This site on a bacterial DUF6883 domain-containing protein asks a binder to handle several kinds of chemistry at once. Its strands expose aliphatic and aromatic side chains, which suit nonpolar packing, but lysine, arginine and acidic residues lie close by, and covering a charge without supplying a partner is costly. The binder is an antibody Fv, numbered sequentially along each chain and not by an antibody numbering scheme. All structures and binding effects described here are computed, and none has been measured.

Target: MKLPNPDNTVVERDKLVSYLLNAAHPDNGGKARFFQGLGFQRDRWETLATALRKLAREAAVMQSLESPHGQKYVIVGEIESPSGRVAMVQTIWIVERGADMPRLVTAYPYEE

Starting design: VH: EVQLVESGGGLVQPGGSLRLSCAASGFSFSNYLMVWVRQAPGKGLEWVAFIWPGDGDKYYADTMKGRFTISRDNSKNTLYLQMNSLRAEDTAVYYCTRLNLPTALADVWGQGTLVTVSS VL: DIQMTQSPSSLSASVGDRVTITCSASSSVDYVYWYQQKPGKSPKPWIYRTSNLASGVPSRFSGSGSGTDFTLTISSLQPEDFATYYCQHVSIDAVTFGQGTKVEIK

A model of the two together, with the target as the first chain:
């Protein structure tokens, strides 16, 4: 099972710059440390966006949850990083009712 | 070791308020959907509320809307339930649980904290 | 919202019996989850995504079903299986439990 519309995912700049790559965000929970330890940088946020969009395009959906207002998808898989290391990442995507493009909600290290 | 520990329960009069806390340890709290579930004495499990990771979207059972507020503080690894306008039917053990999103399983539960609403 | 109805509300059976608990959803769902709860204890994860056993669950337990009708089966009931079993559905915006099925060992 694949994410619907997988070639047209949205990764918002503010999600990366203000949250995932921002250690000072109160809800960050170590996500910035994780991604920056792989070589992703806040001032080059597009590199992480590209890696997350590639993951969403290529990997299978592991879990989906729905409601009348939209659907959320859990995708787990490997991303390549600027450091050359490969890491397992869990991502959550949403397609809101009336929207056709999946949008990134969050991403973090996958823990089994 | 992964743990959830609820606190803040007690005896309260009808119309009163309580704030429940759930302290999380041993896992990356900010990555989990966190859930409150209650169980009245001799009754079944009843979902109260949950809060999504990432976007922080909050959802409540219909009977709790307007009276209860779920929140989380990821810097303190703590989940909260603010309960206002308490009624006798809110008497229950309140459990905290985390939902493992890849499986959608509530895989770890706290011991529960008892709330008694009585005059 | 989805409602989950369990049957029976309670049952009593002998050690070694095959026990089946049913869970009916008010409309079609992809997956059902099961939890075991013993008196005075927190619920334990039991079965996820309809048929997968949670960690530590004995192989005498199985789950099956699709659409609106789901079952939990114990192939050979043991004394430690005395508990209440809850089925559950989860969506983006809600969690729904069945009312529970109490299993008593005769």
């Amino acid at each position: 099972m694949k994410l619907p519309n997988p070639d047209n995912t949205v990764v918002e700049r503010d999600k990366l710059v203000s949250y995932l790559l921002n250690a000072a965000h109160p809800d960050n929970g170590g996500k910035a440390r994780f991604f920056q330890g792989l070589g992703f940088q806040r001032d080059r946020w597009e590199t992480l966006a590209t890696a997350l969009r590639k993951l969403a395009r290529e990997a299978a959906v592991m879990q989906s949850l729905e409601s009348p207002h939209g659907q959320k998808y859990v995708i787990v898989g490997e991303i390549e990083s600027p450091s050359g290391r490969v890491a397992m990442v869990q991502t959550i995507w949403i397609v809101e009712r009336g929207a056709d493009m999946p949008r990134l909600v969050t991403a973090y290290p996958y823990e089994e | 070791e992964v743990q959830l520990v609820e606190s803040g329960g007690g005896l309260v009069q009808p119309g009163g308020s309580l704030r429940l806390s759930c302290a999380a340890s041993g896992f990356s709290f900010s990555n989990y959907l966190m859930v409150w579930v209650r169980q009245a004495p001799g009754k079944g499990l009843e979902w109260v509320a949950f809060i999504w990771p990432g976007d922080g979207d909050k959802y409540y059972a219909d009977t709790m809307k307007g009276r209860f507020t779920i929140s989380r503080d990821n810097s303190k690894n703590t989940l909260y339930l603010q309960m206002n306008s308490l009624r006798a039917e809110d008497t229950a053990v309140y459990y905290c649980t985390r939902l493992n999103l890849p499986t959608a399983l509530a895989d770890v539960w706290g011991q529960g904290t008892l709330v008694t609403v009585s005059s | 919202d989805i409602q989950m109805t369990q049957s029976p509300s309670s049952l009593s059976a002998s050690v070694g019996d095959r026990v089946t608990i049913t869970c009916s959803a008010s409309s079609s769902v992809d997956y059902v989850y099961w939890y075991q709860q013993k008196p005075g204890k927190s619920p334990k994860p039991w079965i996820y995504r309809t048929s997968n056993l949670a960690s530590g669950v004995p192989s005498r337990f199985s789950g099956s079903g699709s659409g609106t009708d789901f079952t939990l089966t114990i192939s050979s009931l043991q004394p430690e299986d005395f508990a209440t079993y809850y089925c559950q559905h989860v969506s983006i915006d809600a969690v729904t439990f069945g009312q529970g099925t109490k299993v008593e060992i005769k």

In the starting model, heavy-chain S30 and N31 hydrogen-bond to target K31, while heavy-chain D55 and D57 form salt bridges with target K72. Heavy-chain W52 and L101 pack against target L65 and I92, respectively, and light-chain I92 lies along target L65, E66 and S67. Each mutant is built on and compared with the working design, the best one up to that point.

For this binder, heavy-chain P102S with light-chain Y33F is predicted to help binding. Heavy-chain P102 packs against target M62 and Q90 and makes a backbone hydrogen bond to Q63, whereas serine only grazes these residues. Light-chain F33 lacks the hydroxyl that bonded to target Q63. These losses do not explain the gain, although removing proline may let CDR-H3 settle more comfortably. Both mutations enter the working design.

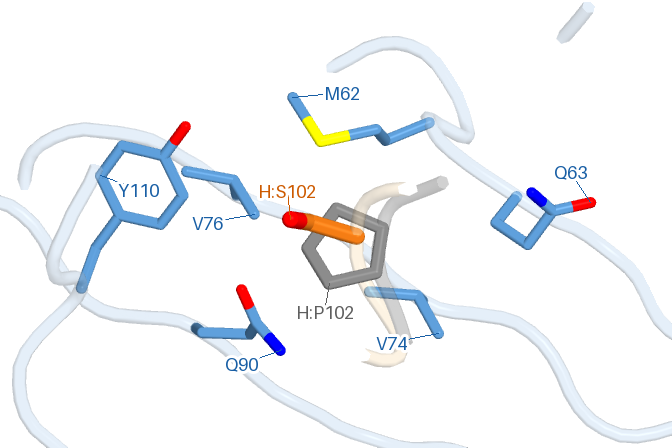
Heavy-chain P102S near target M62, Q63, Q90 and Y110, with the old side chain in gray, the new one in orange and target residues in blue. Throughout, dashed lines are the polar contacts of just the one model drawn; only those that persist from model to model count as bonds in the text.

In the heavy-chain S28D/G54T/L101I mutant, the modelled interaction is greatly weakened. No reliable pose emerges, so the new contacts are unknown. Heavy-chain S28 and G54 had only marginal contacts, but L101 packed against target I92. Isoleucine branches closer to the backbone and may fit less well there, though the added charge or the threonine could also be responsible.

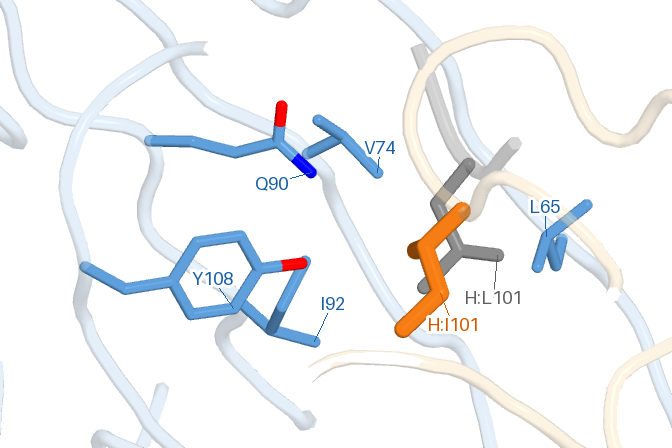
Heavy-chain L101I near target L65, V74, Q90, I92 and Y108.

The mutant combining heavy-chain S30D/D55E with light-chain I92V shows better predicted binding. Heavy-chain D30 turns a hydrogen bond with target K31 into a salt bridge. The longer heavy-chain E55 leaves target K72 for K15 and R103 while still packing on V105, and heavy-chain D57 continues to serve K72. Light-chain V92 gives up contact with target Q71 but keeps the remaining packing and the backbone hydrogen bond to E66. Broader pairing with the target's positive charges plausibly explains the gain, and all three mutations are retained.

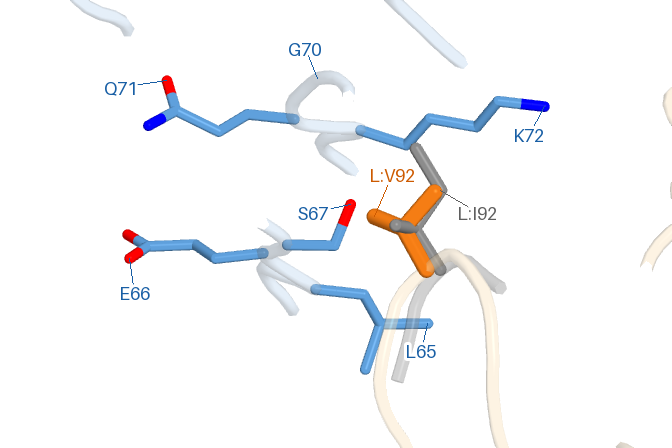
Light-chain I92V beside target L65, E66, S67, Q71 and K72.

For heavy-chain N31M/P53Y/A104H with light-chain V92F, predicted affinity falls sharply relative to the working design. The mutant cannot be placed with confidence. Methionine cannot reproduce the side-chain hydrogen bonding of heavy-chain N31, whose partner was target K31. The other mutations put aromatic rings where smaller residues lay near target I92, Q63 and the L65–S67 stretch, so crowding is also possible.

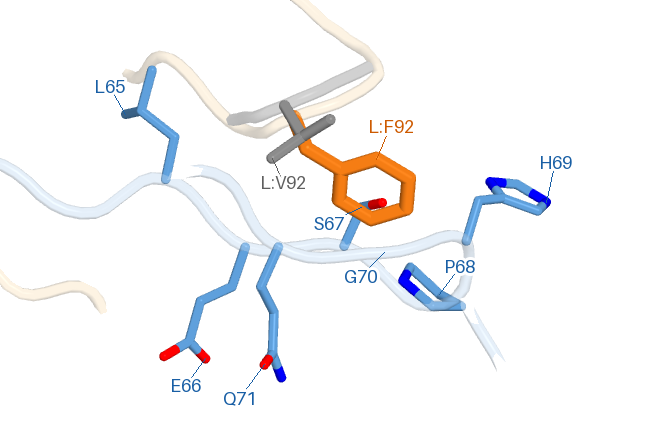
Light-chain V92F laid onto the earlier design's pose, near target L65, E66, S67 and Q71.

For this binder, heavy-chain D30R/N100S with light-chain V95I is expected to hinder binding severely. The model finds no dependable arrangement for the complex. Heavy-chain N100 and light-chain V95 had no stable target contacts, whereas heavy-chain D30 was paired with target K31. Placing a positive arginine opposite that lysine is the likeliest cause, though not an isolated one.

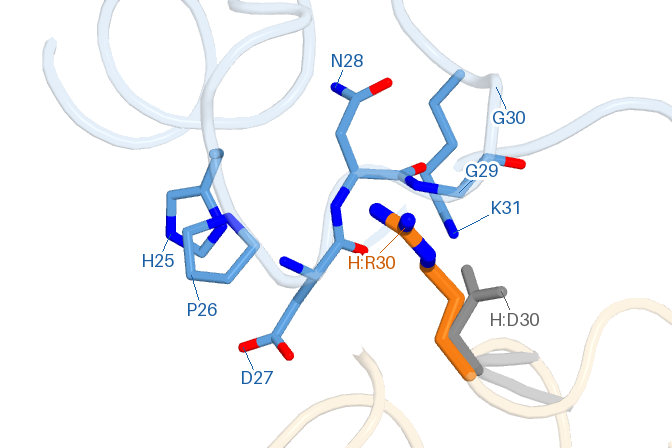
Heavy-chain D30R laid onto the earlier design's pose, near target D27, N28 and K31.

In the heavy-chain E55D/S102R mutant, the computed interaction is much weaker. The shorter heavy-chain D55 returns to target K72, abandoning K15 and R103. Heavy-chain R102 keeps the packing that serine now makes on target M62 and also reaches Y110. The result fits a need for glutamate's reach at position 55, but the bulky, charged arginine may share the blame.

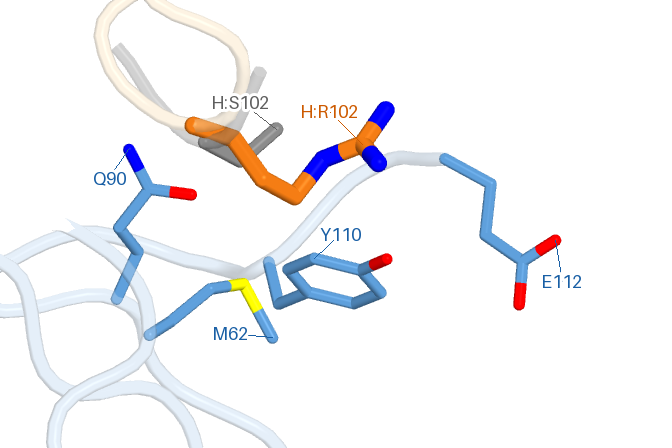
Heavy-chain S102R near target M62, Q90, Y110 and E112.

The mutant combining heavy-chain D30E/N31R/D57N with light-chain R49S shows far poorer predicted binding. Its pose is unresolved. Heavy-chain N57 lacks the charge that paired with target K72, and heavy-chain R31 brings a positive charge toward target K31. Heavy-chain E30 remains acidic but is longer, while light-chain R49 had only slight contact with target M62 and Q63. Poorer charge matching is a reasonable inference.

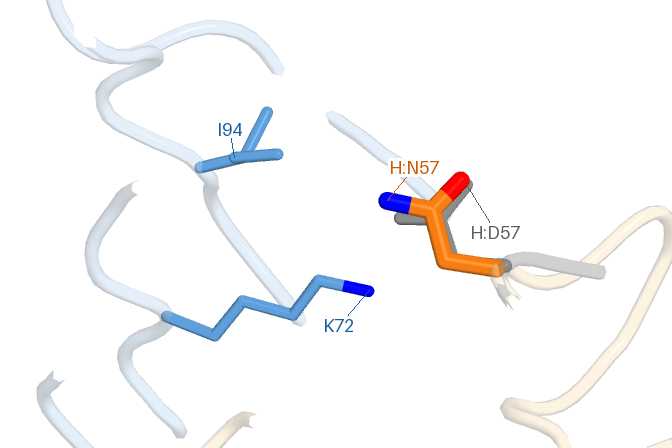
Heavy-chain D57N laid onto the earlier design's pose, near target K72 and I94.

For heavy-chain S102T with light-chain S91I, modelled affinity drops steeply. Heavy-chain T102 packs on target M62 just as serine does, and light-chain I91 adds only a faint contact with target S67 to those with L65 and E66. The contacts do not account for the loss. Both new residues are β-branched and might strain their loops.

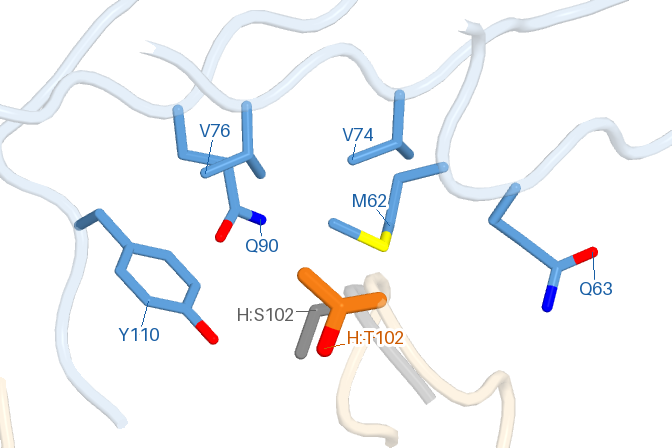
Heavy-chain S102T near target M62, Q63, Q90 and Y110.

For this binder, heavy-chain L101F/S102G is predicted to hinder binding markedly. No credible pose is obtained. Phenylalanine may be too large for the place leucine occupies against target I92, while glycine removes the side chain near target M62 and may loosen CDR-H3.

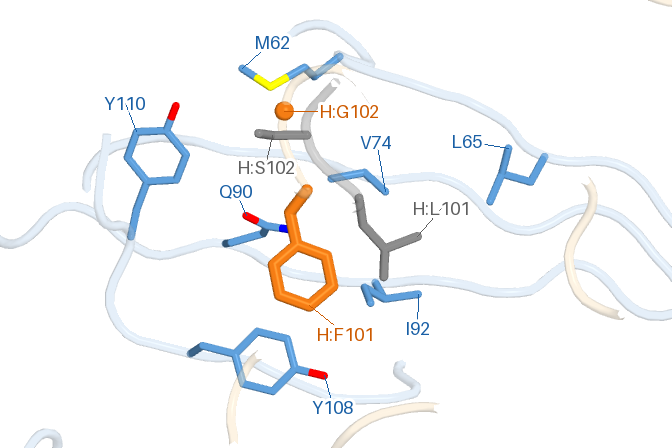
Heavy-chain L101F/S102G near target M62, L65, V74, I92 and Y108.

In the heavy-chain D30Y/L101H mutant, the predicted interaction is substantially weakened. The antibody adopts a different pose. Heavy-chain Y30 has no salt bridge to target K31, instead packing along Y110, E111 and E112 and hydrogen-bonding to the backbone of the two glutamates. The more polar heavy-chain H101 contacts target M62 in place of I92. The new contacts evidently do not compensate for the original ones.

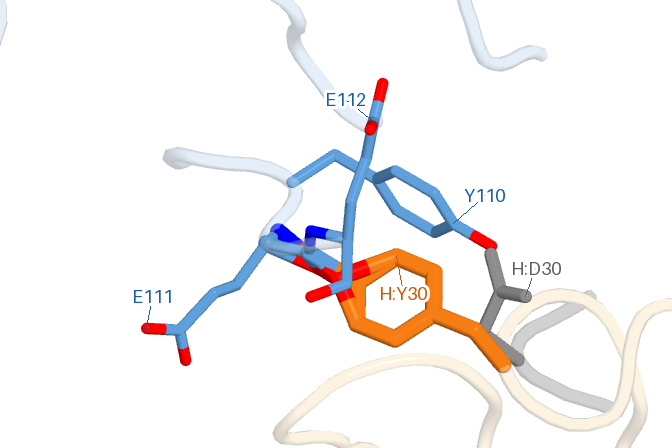
Heavy-chain D30Y with the old binder laid onto the new pose, near target Y110, E111 and E112.

The heavy-chain L101F/L105S mutant shows much poorer computed binding. Its placement on the target is uncertain. Heavy-chain L105 had no persistent target contact, though it may support the loop. Phenylalanine at position 101 has now accompanied large losses with different partner mutations, which suggests that the surface around target I92 suits leucine better.

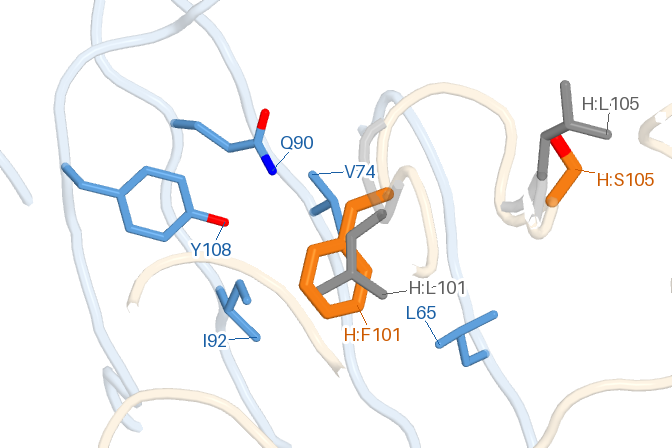
Heavy-chain L101F/L105S near target L65, V74, Q90, I92 and Y108.

For the heavy-chain D57E/A104L mutant, predicted affinity rises. Heavy-chain E57 preserves the salt bridge to target K72, and heavy-chain L104 extends alanine's packing on target Q63 to L65. A backbone hydrogen bond also forms between heavy-chain S102 and target Q63. Fuller nonpolar coverage with no loss of charge pairing may explain the gain. Both mutations join the working design.

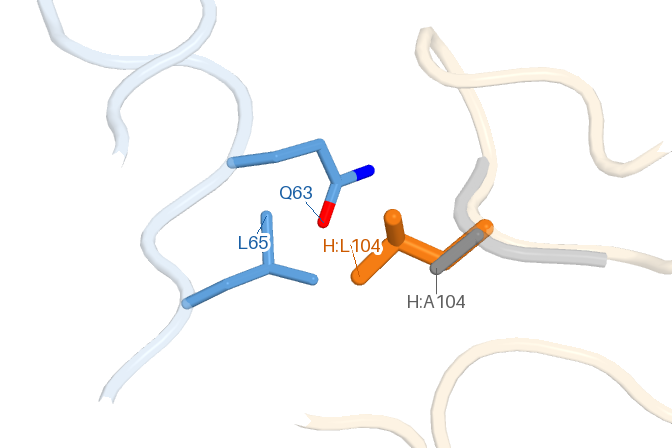
Heavy-chain A104L beside target Q63 and L65.

For this binder, heavy-chain G54A/T103S/A106L with light-chain F33Y is expected to help binding. The methyl group of heavy-chain A54 packs on target T106, which glycine only brushed. Heavy-chain S103, like threonine, has little contact with target Q63, and the restored light-chain Y33 just reaches it. Neither residue at heavy-chain 106 makes steady target contact. Alanine supplies the clearest new packing, but its contribution is not isolated, and all four mutations are carried forward.

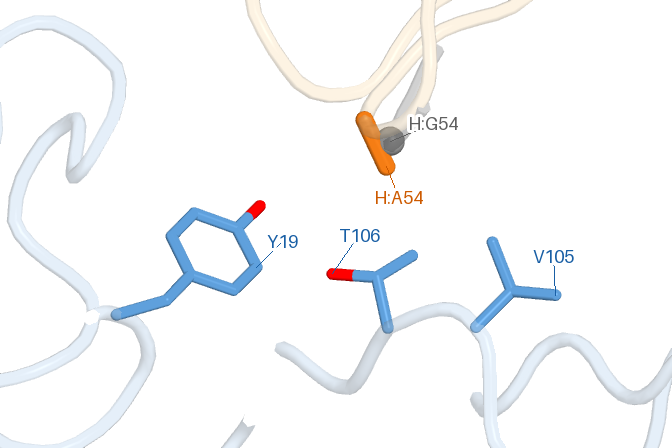
Heavy-chain G54A near target Y19, V105 and T106.

With heavy-chain N31M/L101M/S102N and light-chain Y33F, the modelled interaction is severely weakened. No trustworthy pose results. The heavy-chain mutations replace residues that engaged target K31, Y108, I92 and Q63. Light-chain F33 was present in earlier working designs, so the heavy-chain changes are the more probable cause.

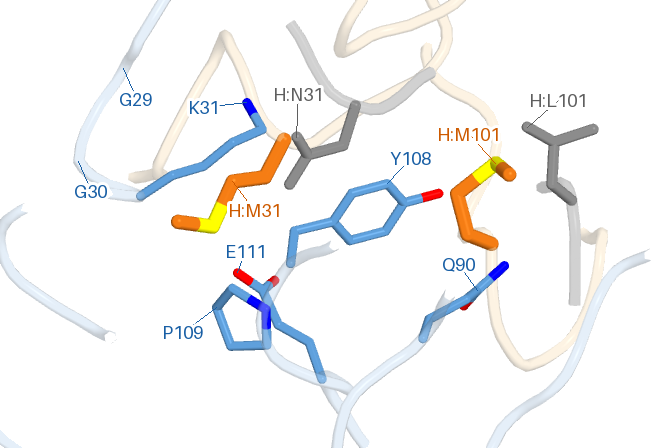
Heavy-chain N31M/L101M near target K31, Q90, Y108 and E111.

The heavy-chain N31H/P53L mutant shows far poorer predicted binding. Heavy-chain H31 keeps the packing and backbone hydrogen bond with target Y108 but loses the bond to K31. Heavy-chain L53 packs on target I92 and Y108, where proline only skimmed I92. Elsewhere, heavy-chain E55 loses its salt bridge to target K15, and heavy-chain N74 stops packing on target D27. The added bulk may displace neighboring polar contacts.

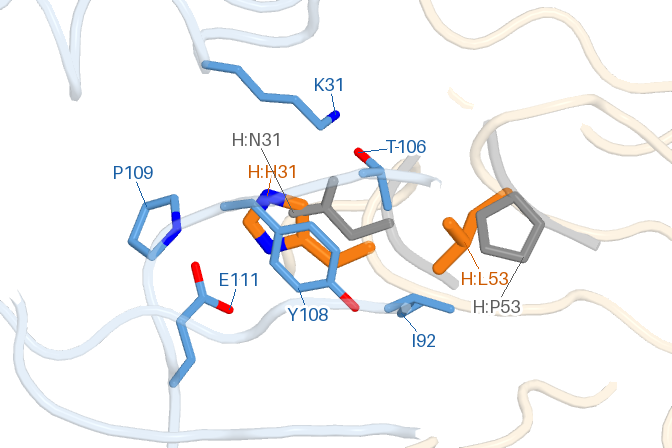
Heavy-chain N31H/P53L near target K31, I92, T106 and Y108.

The best design overall carries heavy-chain S30D/G54A/D55E/D57E/P102S/T103S/A104L/A106L and light-chain I92V. It is predicted to bind far better than the starting design, with a confidently modelled interface.

Final design: VH: EVQLVESGGGLVQPGGSLRLSCAASGFSFDNYLMVWVRQAPGKGLEWVAFIWPAEGEKYYADTMKGRFTISRDNSKNTLYLQMNSLRAEDTAVYYCTRLNLSSLLLDVWGQGTLVTVSS VL: DIQMTQSPSSLSASVGDRVTITCSASSSVDYVYWYQQKPGKSPKPWIYRTSNLASGVPSRFSGSGSGTDFTLTISSLQPEDFATYYCQHVSVDAVTFGQGTKVEIK

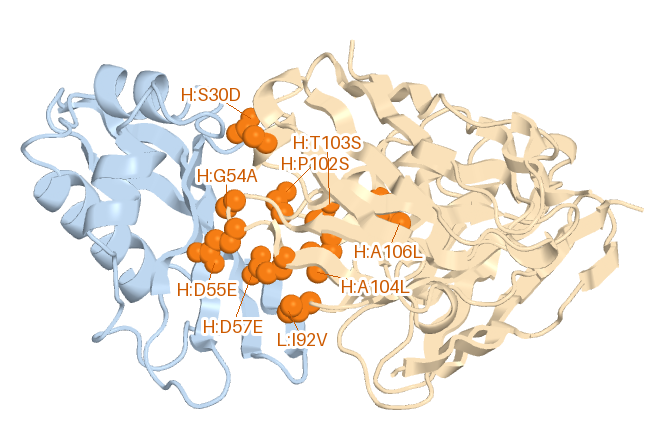
The whole final complex, with the target in pale blue, the binder in pale orange and side chains that differ from the start as orange spheres.

Because every mutant combines mutations, preferences at single positions remain inferences. The predictions favor acidic side chains of suitable length opposite the target's basic residues: heavy-chain D30 for K31, E55 for K15 and R103, and E57 for K72. They also favor heavy-chain N31, which engages both target K31 and Y108. Nonpolar packing comes from heavy-chain L101 on target I92, heavy-chain W52 and L104 on target L65, and light-chain V92 along target L65–S67, where it also bonds to the E66 backbone. Small residues are preferred at heavy-chain 54 and 102, specifically alanine against target T106 and serine beside target Q63.

The predictions argue against positive charge facing target K31, removal of the acid at heavy-chain 57, and larger residues at heavy-chain 53 or light-chain 92. Every mutant that replaces heavy-chain N31, L101 or S102 fares much worse in the models, even when the replacement is chemically similar, so these residues are best preserved.